# Side-chain swaps in a nanobody against a RelE/ParE family toxin

The target is a RelE/ParE family toxin from a type II toxin-antitoxin system of *Bilophila*. The site combines a strand near its N-terminus with neighbouring helical surfaces.

Target sequence: MSADQYYKVNWLRLALRDMREIATYIAQDSPKAGKAVVERIWQEGQRLCSLADRGRPGRVPGTRELVLDGLPYFLAYRVKGRTVQILRVIHTSRQWPLQ

Starting nanobody: QVQLQESGGGLVMTGGSLRLSCAVSGRIPDDGVMAWFRQAPGKEREFVSGMVLIIALTYSADSVKDRFTISRDKTKNTVYLQMNSLKPEDTAVYYCAAIRDGVIVSGKYDEDYAYWGQGTQVTVSS

The predicted pose of the binder on its target:
């Protein structure tokens, strides 16, 4: 990868809190599964450092959405300069943006 | 303010183990990140292992992920780095670092971290 194609990946506070809620919810039935899902989401978000345009144009103008294959979640993010800002981690069945 | 103090470094033979400690003075917010970095002579400081505190998610550089484990004792306000199967290339000064409240987190870049300890030397001999 050339240095010109790398983006810094930053997770906003709300996105981290979304991940805590996901981990807690799943861990009620399986702590191992809760940990594994959160690790997978983190890894997919970090990959945006070289794949920032992979997500589709988001429902909120100026954002993009990355659907996570095999998981019922998507990342809402935006690209600002050389930074990917991950705004939220949202269950695909939830209404977004919130009304 | 937050102050970080590393301890537990020293001289160890190849294949040995060490546990580093990072005592935290002050408060790291739940949505913070704590991490270990290291700097070998003549090299750039590099990321070793980190923890996103609110979800207890740990992540490590590929070169150490099977051998090093970051952990936290919330009651002692202390973060640890358990280093197993040490190799000469692990020789470095090891630093504990923390991200302040409200900072957008990438987790792997030293510019993201506002608080740093003074470092503890780890030397792995043949």
């Amino acid at each position: 990868m050339s240095a010109d194609q790398y983006y810094k990946v930053n997770w906003l506070r709300l996105a981290l809190r979304d991940m805590r809620e996901i981990a807690t919810y799943i861990a009620q039935d399986s702590p191992k599964a809760g940990k594994a899902v959160v690790e997978r989401i983190w890894q997919e978000g970090q990959r945006l450092c070289s794949l920032a345009d992979r997500g589709r144009p988001g429902r909120v103008p100026g954002t993009r959405e990355l659907v996570l294959d095999g998981l019922p979640y998507f990342l809402a993010y935006r690209v600002k300069g050389r930074t990917v800002q991950i705004l939220r981690v949202i269950h695909t069945s939830r209404q977004w943006p919130l009304q | 303010q937050v102050q970080l103090q590393e301890s537990g470094g020293g001289l160890v033979m190849t294949g040995g183990s060490l546990r580093l400690s990072c005592a935290v003075s002050g408060r790291i917010p739940d949505d913070g990140v704590m991490a270990w970095f290291r700097q070998a002579p003549g090299k750039e400081r590099e990321f070793v292992s980190g923890m996103v505190l609110i979800i207890a998610l740990t992540y490590s550089a590929d070169s150490v992920k099977d051998r090093f484990t970051i952990s936290r004792d919330k009651t002692k306000n202390t973060v640890y780095l358990q280093m197993n199967s040490l190799k000469p290339e692990d020789t470095a000064v090891y630093y504990c670092a923390a991200i302040r409240d409200g900072v957008i987190v990438s987790g792997k870049y030293d510019e993201d971290y506002a608080y740093w300890g003074q470092g503890t030397q780890v030397t792995v001999s043949s």

Numbering is sequential along each chain, not by an antibody scheme. All structures and binding outcomes are computational estimates, and none has been measured.

Initially, the binder's CDR2 lies against the target's helices, CDR1 pairs with target Arg13, and CDR3 reaches both Arg13 and the strand. Each variant is built from and compared with the incumbent, the best design so far. Swapped residues always belong to the binder, and their contact partners to the target.

## CDR3 and the CDR2 helix contacts

The first variant combines Val105→Leu and Tyr109→Arg in CDR3. Val105 grazes Val9 and Asn10, while Tyr109 has no steady partner. Predicted binding is weaker. The variant cannot be placed reliably, so contacts offer no explanation.

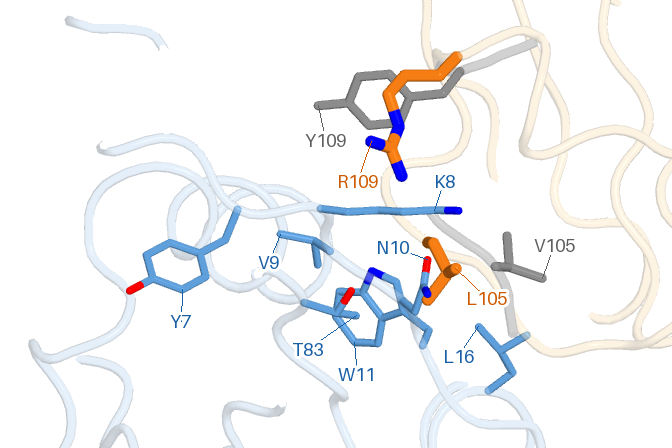
Val105→Leu and Tyr109→Arg near target Lys8, Val9 and Asn10, overlaid on the earlier pose, with old side chains gray, new ones orange and target residues blue. Only one of the repeated predictions is pictured each time, with dashes for its possible hydrogen bonds; some don't hold up in repeat predictions, and the text doesn't count them.

Ile54→Leu and Leu57→Ala alter CDR2, where Ile54 rests on Leu16 and Arg20, and Leu57 on Val38, Glu39 and Trp42. This variant is predicted to bind far more weakly. Its placement is uncertain, but alanine plausibly leaves a greasy helical patch uncovered.

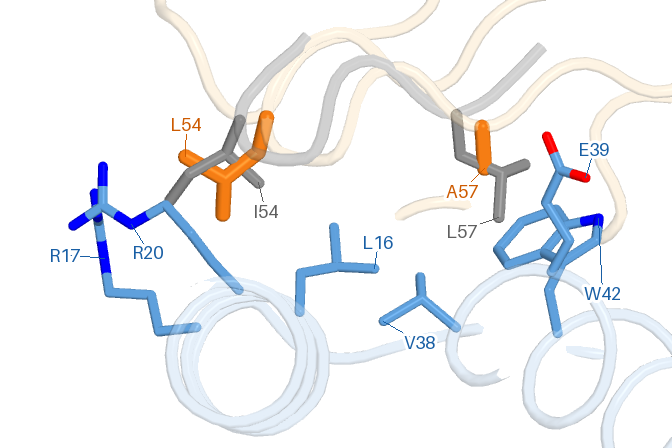
Ile54→Leu and Leu57→Ala with target Leu16, Arg20, Val38 and Trp42.

Next come Ile55→Trp, Leu57→Trp and Ser106→Leu. Ile55 contacts Met19, Arg20 and Val38, Leu57 covers the adjoining patch, and Ser106 forms a backbone hydrogen bond with Val9. The result is far inferior by the score, with no dependable pose. Two indole rings may be too bulky here.

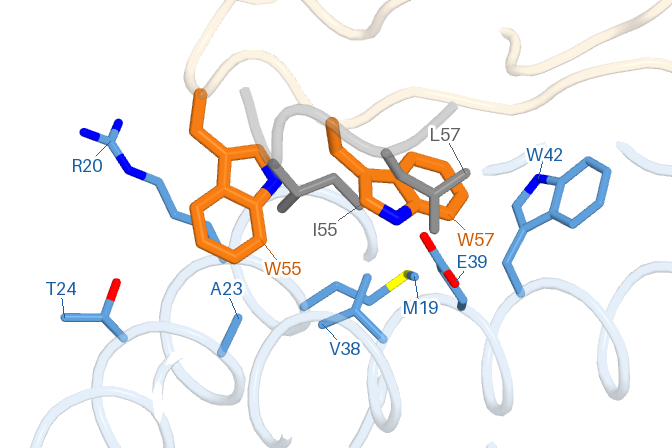
Ile55→Trp and Leu57→Trp with target Met19, Arg20, Val38 and Trp42.

Val33→Thr in CDR1 accompanies Ile104→Val and Val105→Gly. Val33 has no steady contact, Ile104 brushes Asn10 and Trp11, and Val105 brushes Val9 and Asn10. Predicted binding is essentially unchanged. Val104 now lies against Trp42, Gly105 makes only glancing contacts, and Thr33 has no partner, suggesting a rearrangement without net gain.

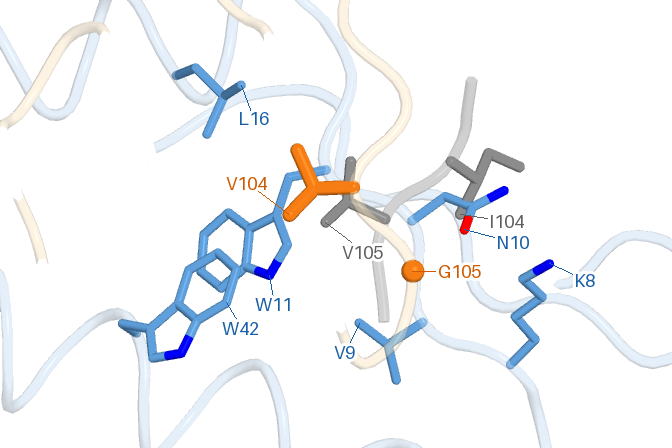
Ile104→Val and Val105→Gly near target Asn10, Trp11 and Trp42, with the old binder overlaid on the new pose.

Another variant joins Leu57→Ala, Gly102→Leu and Asp112→Tyr. Leu57 covers the Trp42 patch, Gly102 skims Arg13, and Asp112 forms a salt bridge with Lys8. Predicted binding is much weaker, and no trustworthy complex emerges. Losing both hydrophobic surface and a charge pair could account for this.

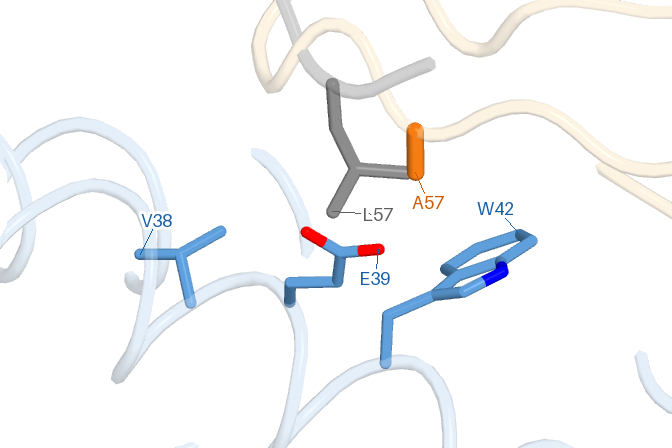
Leu57→Ala with target Val38, Glu39 and Trp42.

## CDR3 beside target Arg13 and Trp11

Gly102→Ser, Val103→Asp and Lys108→Glu change three CDR3 residues, of which only Gly102 meets the target, lightly, at Arg13. The variant is predicted to bind more tightly and becomes the incumbent. Binder Asp31, Arg100, Ser102 and Asp103 now hydrogen-bond to Arg13 through their backbones. Asp31 also gains a salt bridge with Arg17, and Glu108 approaches Gln46. Added negative charge may suit this basic surface, although no single swap can be credited.

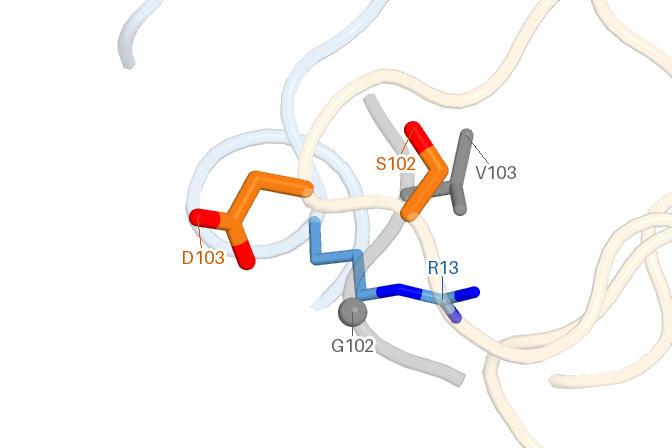
Val103→Asp and Gly102→Ser at target Arg13, with the old binder overlaid on the new pose.

Ile104→Val and Val105→Gly are then applied together. In the new incumbent, Ile104 contacts Asn10 and Leu12, while Val105 pairs with the Trp11 backbone and leans on Arg13 and Leu16. The pair is inferior by the score. Both new residues merely skim the strand, and although binder Ser106 gains contact with Trp42, Asp31, Arg100 and Ser102 lose their backbone bonds to Arg13. Trimming both neighbours may loosen the loop in this background.

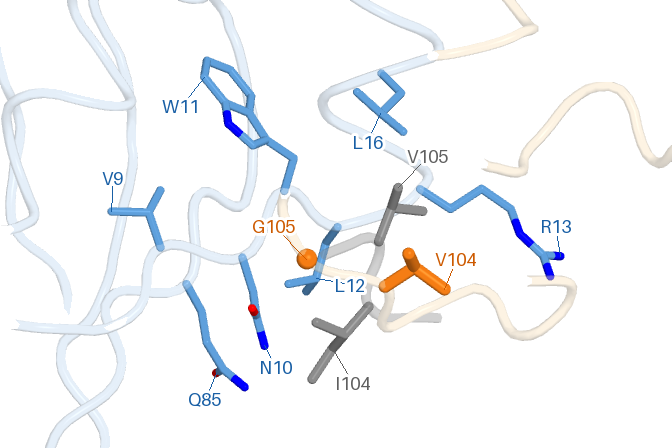
Ile104→Val and Val105→Gly with target Asn10, Trp11, Leu12 and Arg13.

The next variant pairs Val33→Thr, at a position without steady contacts, with Val105→Gly, at the residue touching Trp11, Arg13 and Leu16. Predicted binding is far stronger, and both swaps are kept. Gly105 retains the Trp11 backbone bond, and binder Ser106 adds backbone bonds to Asn10 and Trp11. Binder Asp31 loses its backbone bond to Arg13 but settles against Arg17. Glycine may let the loop lie closer to the strand. Thr33 still has no partner, so any contribution is presumably indirect.

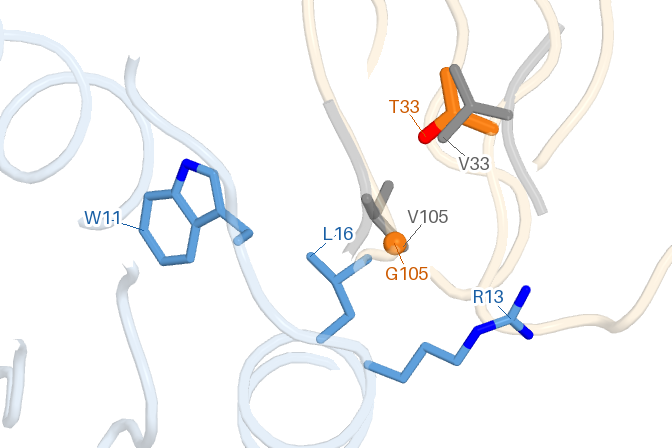
Val105→Gly and Val33→Thr with target Trp11, Arg13 and Leu16.

Ser102→Tyr and Ser106→Met replace two small polar residues. Ser102 bonds to Arg13 through its backbone, while Ser106 hydrogen-bonds to Asn10 and Trp11 and nestles against Trp11 and Trp42. The variant is predicted to bind much more weakly and has no reliable pose. Methionine lacks the hydroxyl that bonds to the Trp11 backbone, and either larger side chain could crowd the loop.

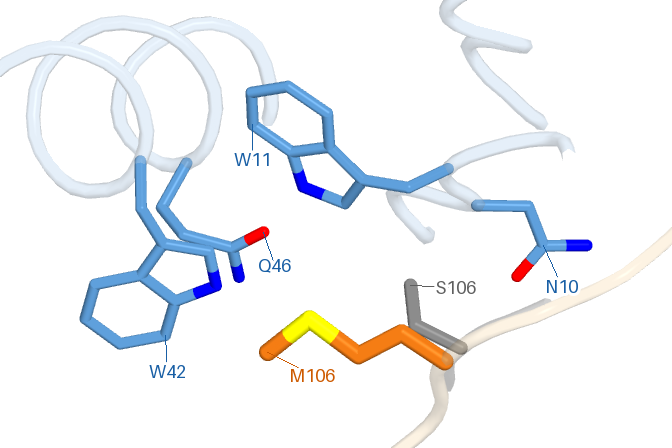
Ser106→Met with target Asn10, Trp11, Trp42 and Gln46.

Ser102→Gly and Gly105→Val restore two starting residues, at positions whose backbones bond to Arg13 and Trp11, respectively. By the score, this variant is far inferior. Both bonds survive and Val105 regains Arg13 and Leu16, but binder Ser106 loses its hydrogen bonds to Asn10 and Trp11. Valine's bulk probably holds its neighbour off the strand.

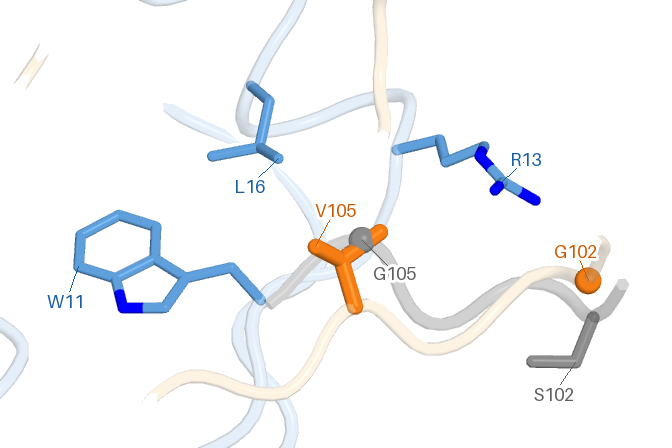
Gly105→Val and Ser102→Gly with target Trp11, Arg13 and Leu16.

## The surfaces around target Trp42 and Lys8

In CDR2, Leu57→Ile and Tyr59→His change two residues lying against Trp42, with Leu57 also reaching Val38 and Glu39. Predicted binding is about level, so the incumbent stays. Both replacements keep those contacts, presumably because a branched chain and a flat ring remain. Binder Glu108 loses a hydrogen bond to Gln46.

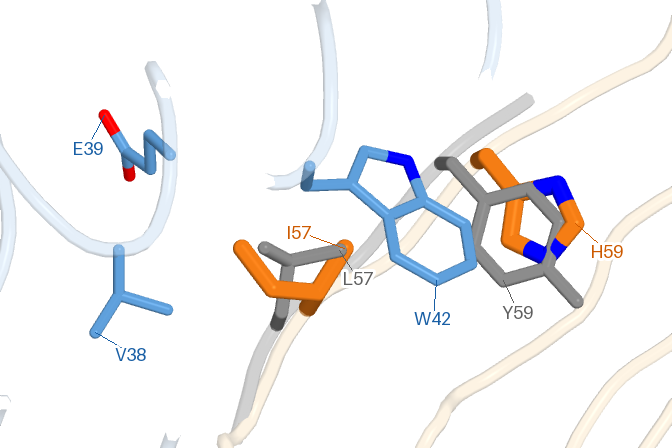
Leu57→Ile and Tyr59→His with target Val38, Glu39 and Trp42.

Tyr59→Phe, Gly105→Phe and Glu111→Val affect, in turn, a Trp42 contact, the Trp11 backbone pairing and a salt bridge with Lys8. Much weaker binding is predicted, and the complex is poorly defined. A ring at 105 may obstruct the strand, and valine cannot pair with lysine's charge.

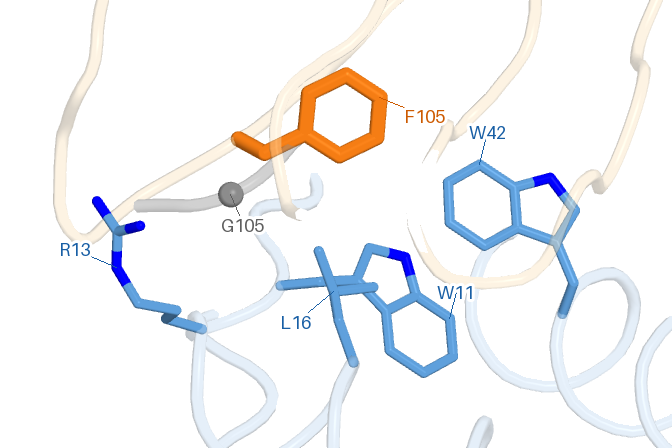
Gly105→Phe with target Trp11, Arg13, Leu16 and Trp42.

Thr33→Ile is combined with Ile104→Val. Thr33 has no steady partner, and Ile104 rests on Asn10. This variant is far inferior by the score and cannot be positioned with confidence. Contacts do not explain so large a drop, though a larger nonpolar residue at 33 might disturb the binder's loops.

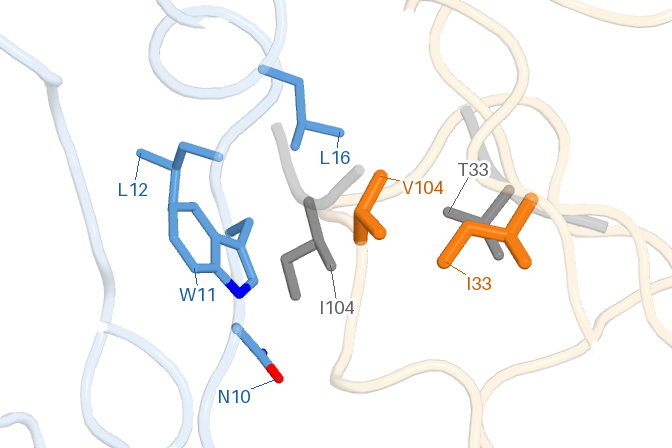
Ile104→Val and Thr33→Ile with target Asn10, Trp11 and Leu12.

Gly107→Glu and Asp112→Leu both face the strand. Gly107 grazes Val9 and Asn10, while Asp112 forms a salt bridge with Lys8 and a hydrogen bond with Asn10. Predicted binding is far weaker, without a credible pose. Leucine can make neither of aspartate's polar contacts, and glutamate may not fit at 107.

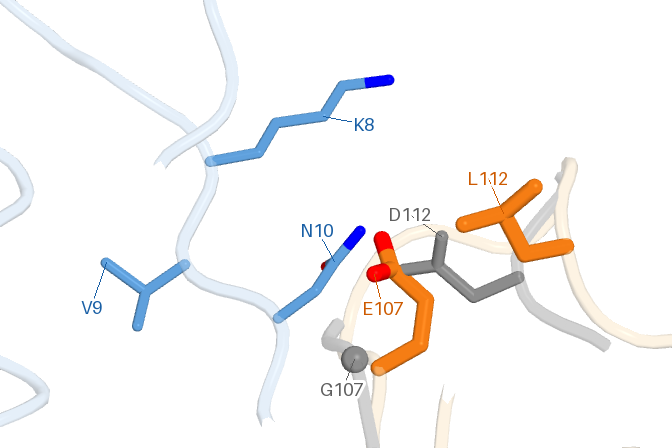
Gly107→Glu and Asp112→Leu with target Lys8, Val9 and Asn10.

## CDR3 along target Asn10 to Arg13

Asp103→Ile and Ser106→Gly remove two polar side chains. Asp103 pairs with the Arg13 backbone, and Ser106 engages Asn10, Trp11 and Trp42. The variant is predicted to bind far more weakly. Ile103 keeps its backbone bond and adds contact with Leu12, but Gly106 makes only faint contacts. Binder Glu108 and Asp112 also lose hydrogen bonds to Gln46 and Asn10, respectively. The serine probably anchors this stretch, although the charge lost at 103 may also matter.

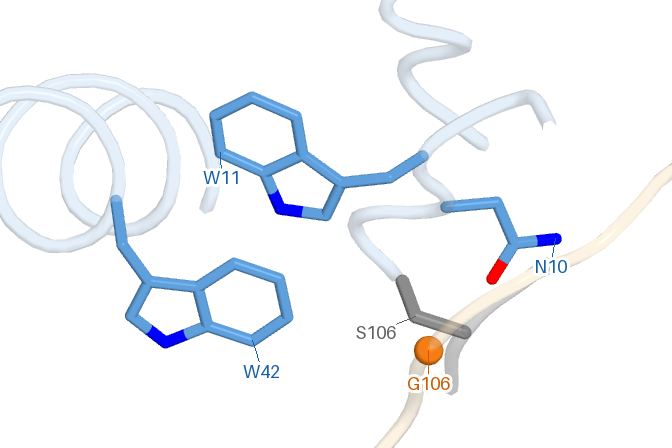
Ser106→Gly with target Asn10, Trp11 and Trp42.

Ser102→Gly and Ile104→Val alter residues that bond to Arg13 and rest on Asn10, respectively. The result is superior by the score and becomes the incumbent. Gly102 keeps the Arg13 bond, which needs only backbone. Val104 contacts both Asn10 and Leu12 and adds its own backbone bond to Arg13. Each swap also appears in inferior variants, so any benefit seems to depend on the surrounding residues.

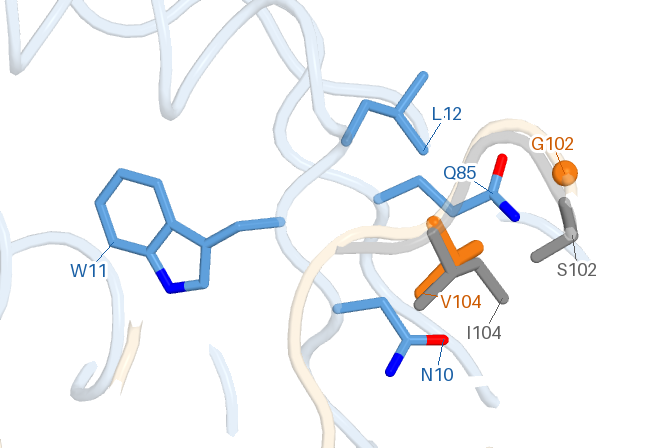
Ile104→Val and Ser102→Gly with target Asn10, Trp11, Leu12 and Gln85.

## The complete interface

This last incumbent is the best design overall, carrying Val33→Thr, Val103→Asp, Ile104→Val, Val105→Gly and Lys108→Glu. Its modelled interface is confident, and it is predicted to bind far more tightly than the starting nanobody.

Final nanobody: QVQLQESGGGLVMTGGSLRLSCAVSGRIPDDGTMAWFRQAPGKEREFVSGMVLIIALTYSADSVKDRFTISRDKTKNTVYLQMNSLKPEDTAVYYCAAIRDGDVGSGEYDEDYAYWGQGTQVTVSS

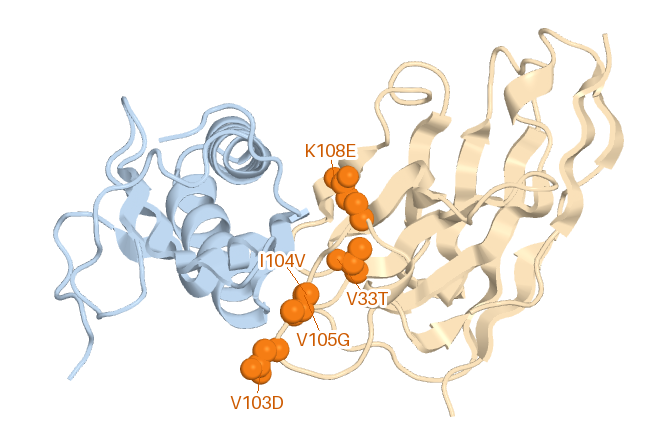
The final complex, with the target pale blue, the binder pale orange and side chains that differ from the start as orange spheres.

The predictions favor a CDR3 that hydrogen-bonds closely along target Asn10 to Arg13, largely through its backbone. This works best with binder Gly102, Val104 and Gly105 together, alongside the small hydroxyl-bearing Ser106. Threonine at binder position 33 accompanies the best designs, for reasons the contacts leave unclear.

On the helices, the predictions favor medium-sized aliphatic residues at binder positions 52, 54, 55 and 57, covering target Leu16, Met19, Val38 and Trp42, with a ring at binder 59. Acidic residues suit the basic surroundings: binder Asp31 pairs with target Arg13 and Arg17, and binder Glu111 and Asp112 with target Lys8. The acids at binder 103 and 108 arrive together with a predicted gain, but form no salt bridges with the target.

The changes to avoid, all judged from combined swaps, are added bulk at binder 102 or 105–107, loss of Ser106, isoleucine at 33, alanine at 57, tryptophans at 55 and 57, and removal of the acids facing target Lys8.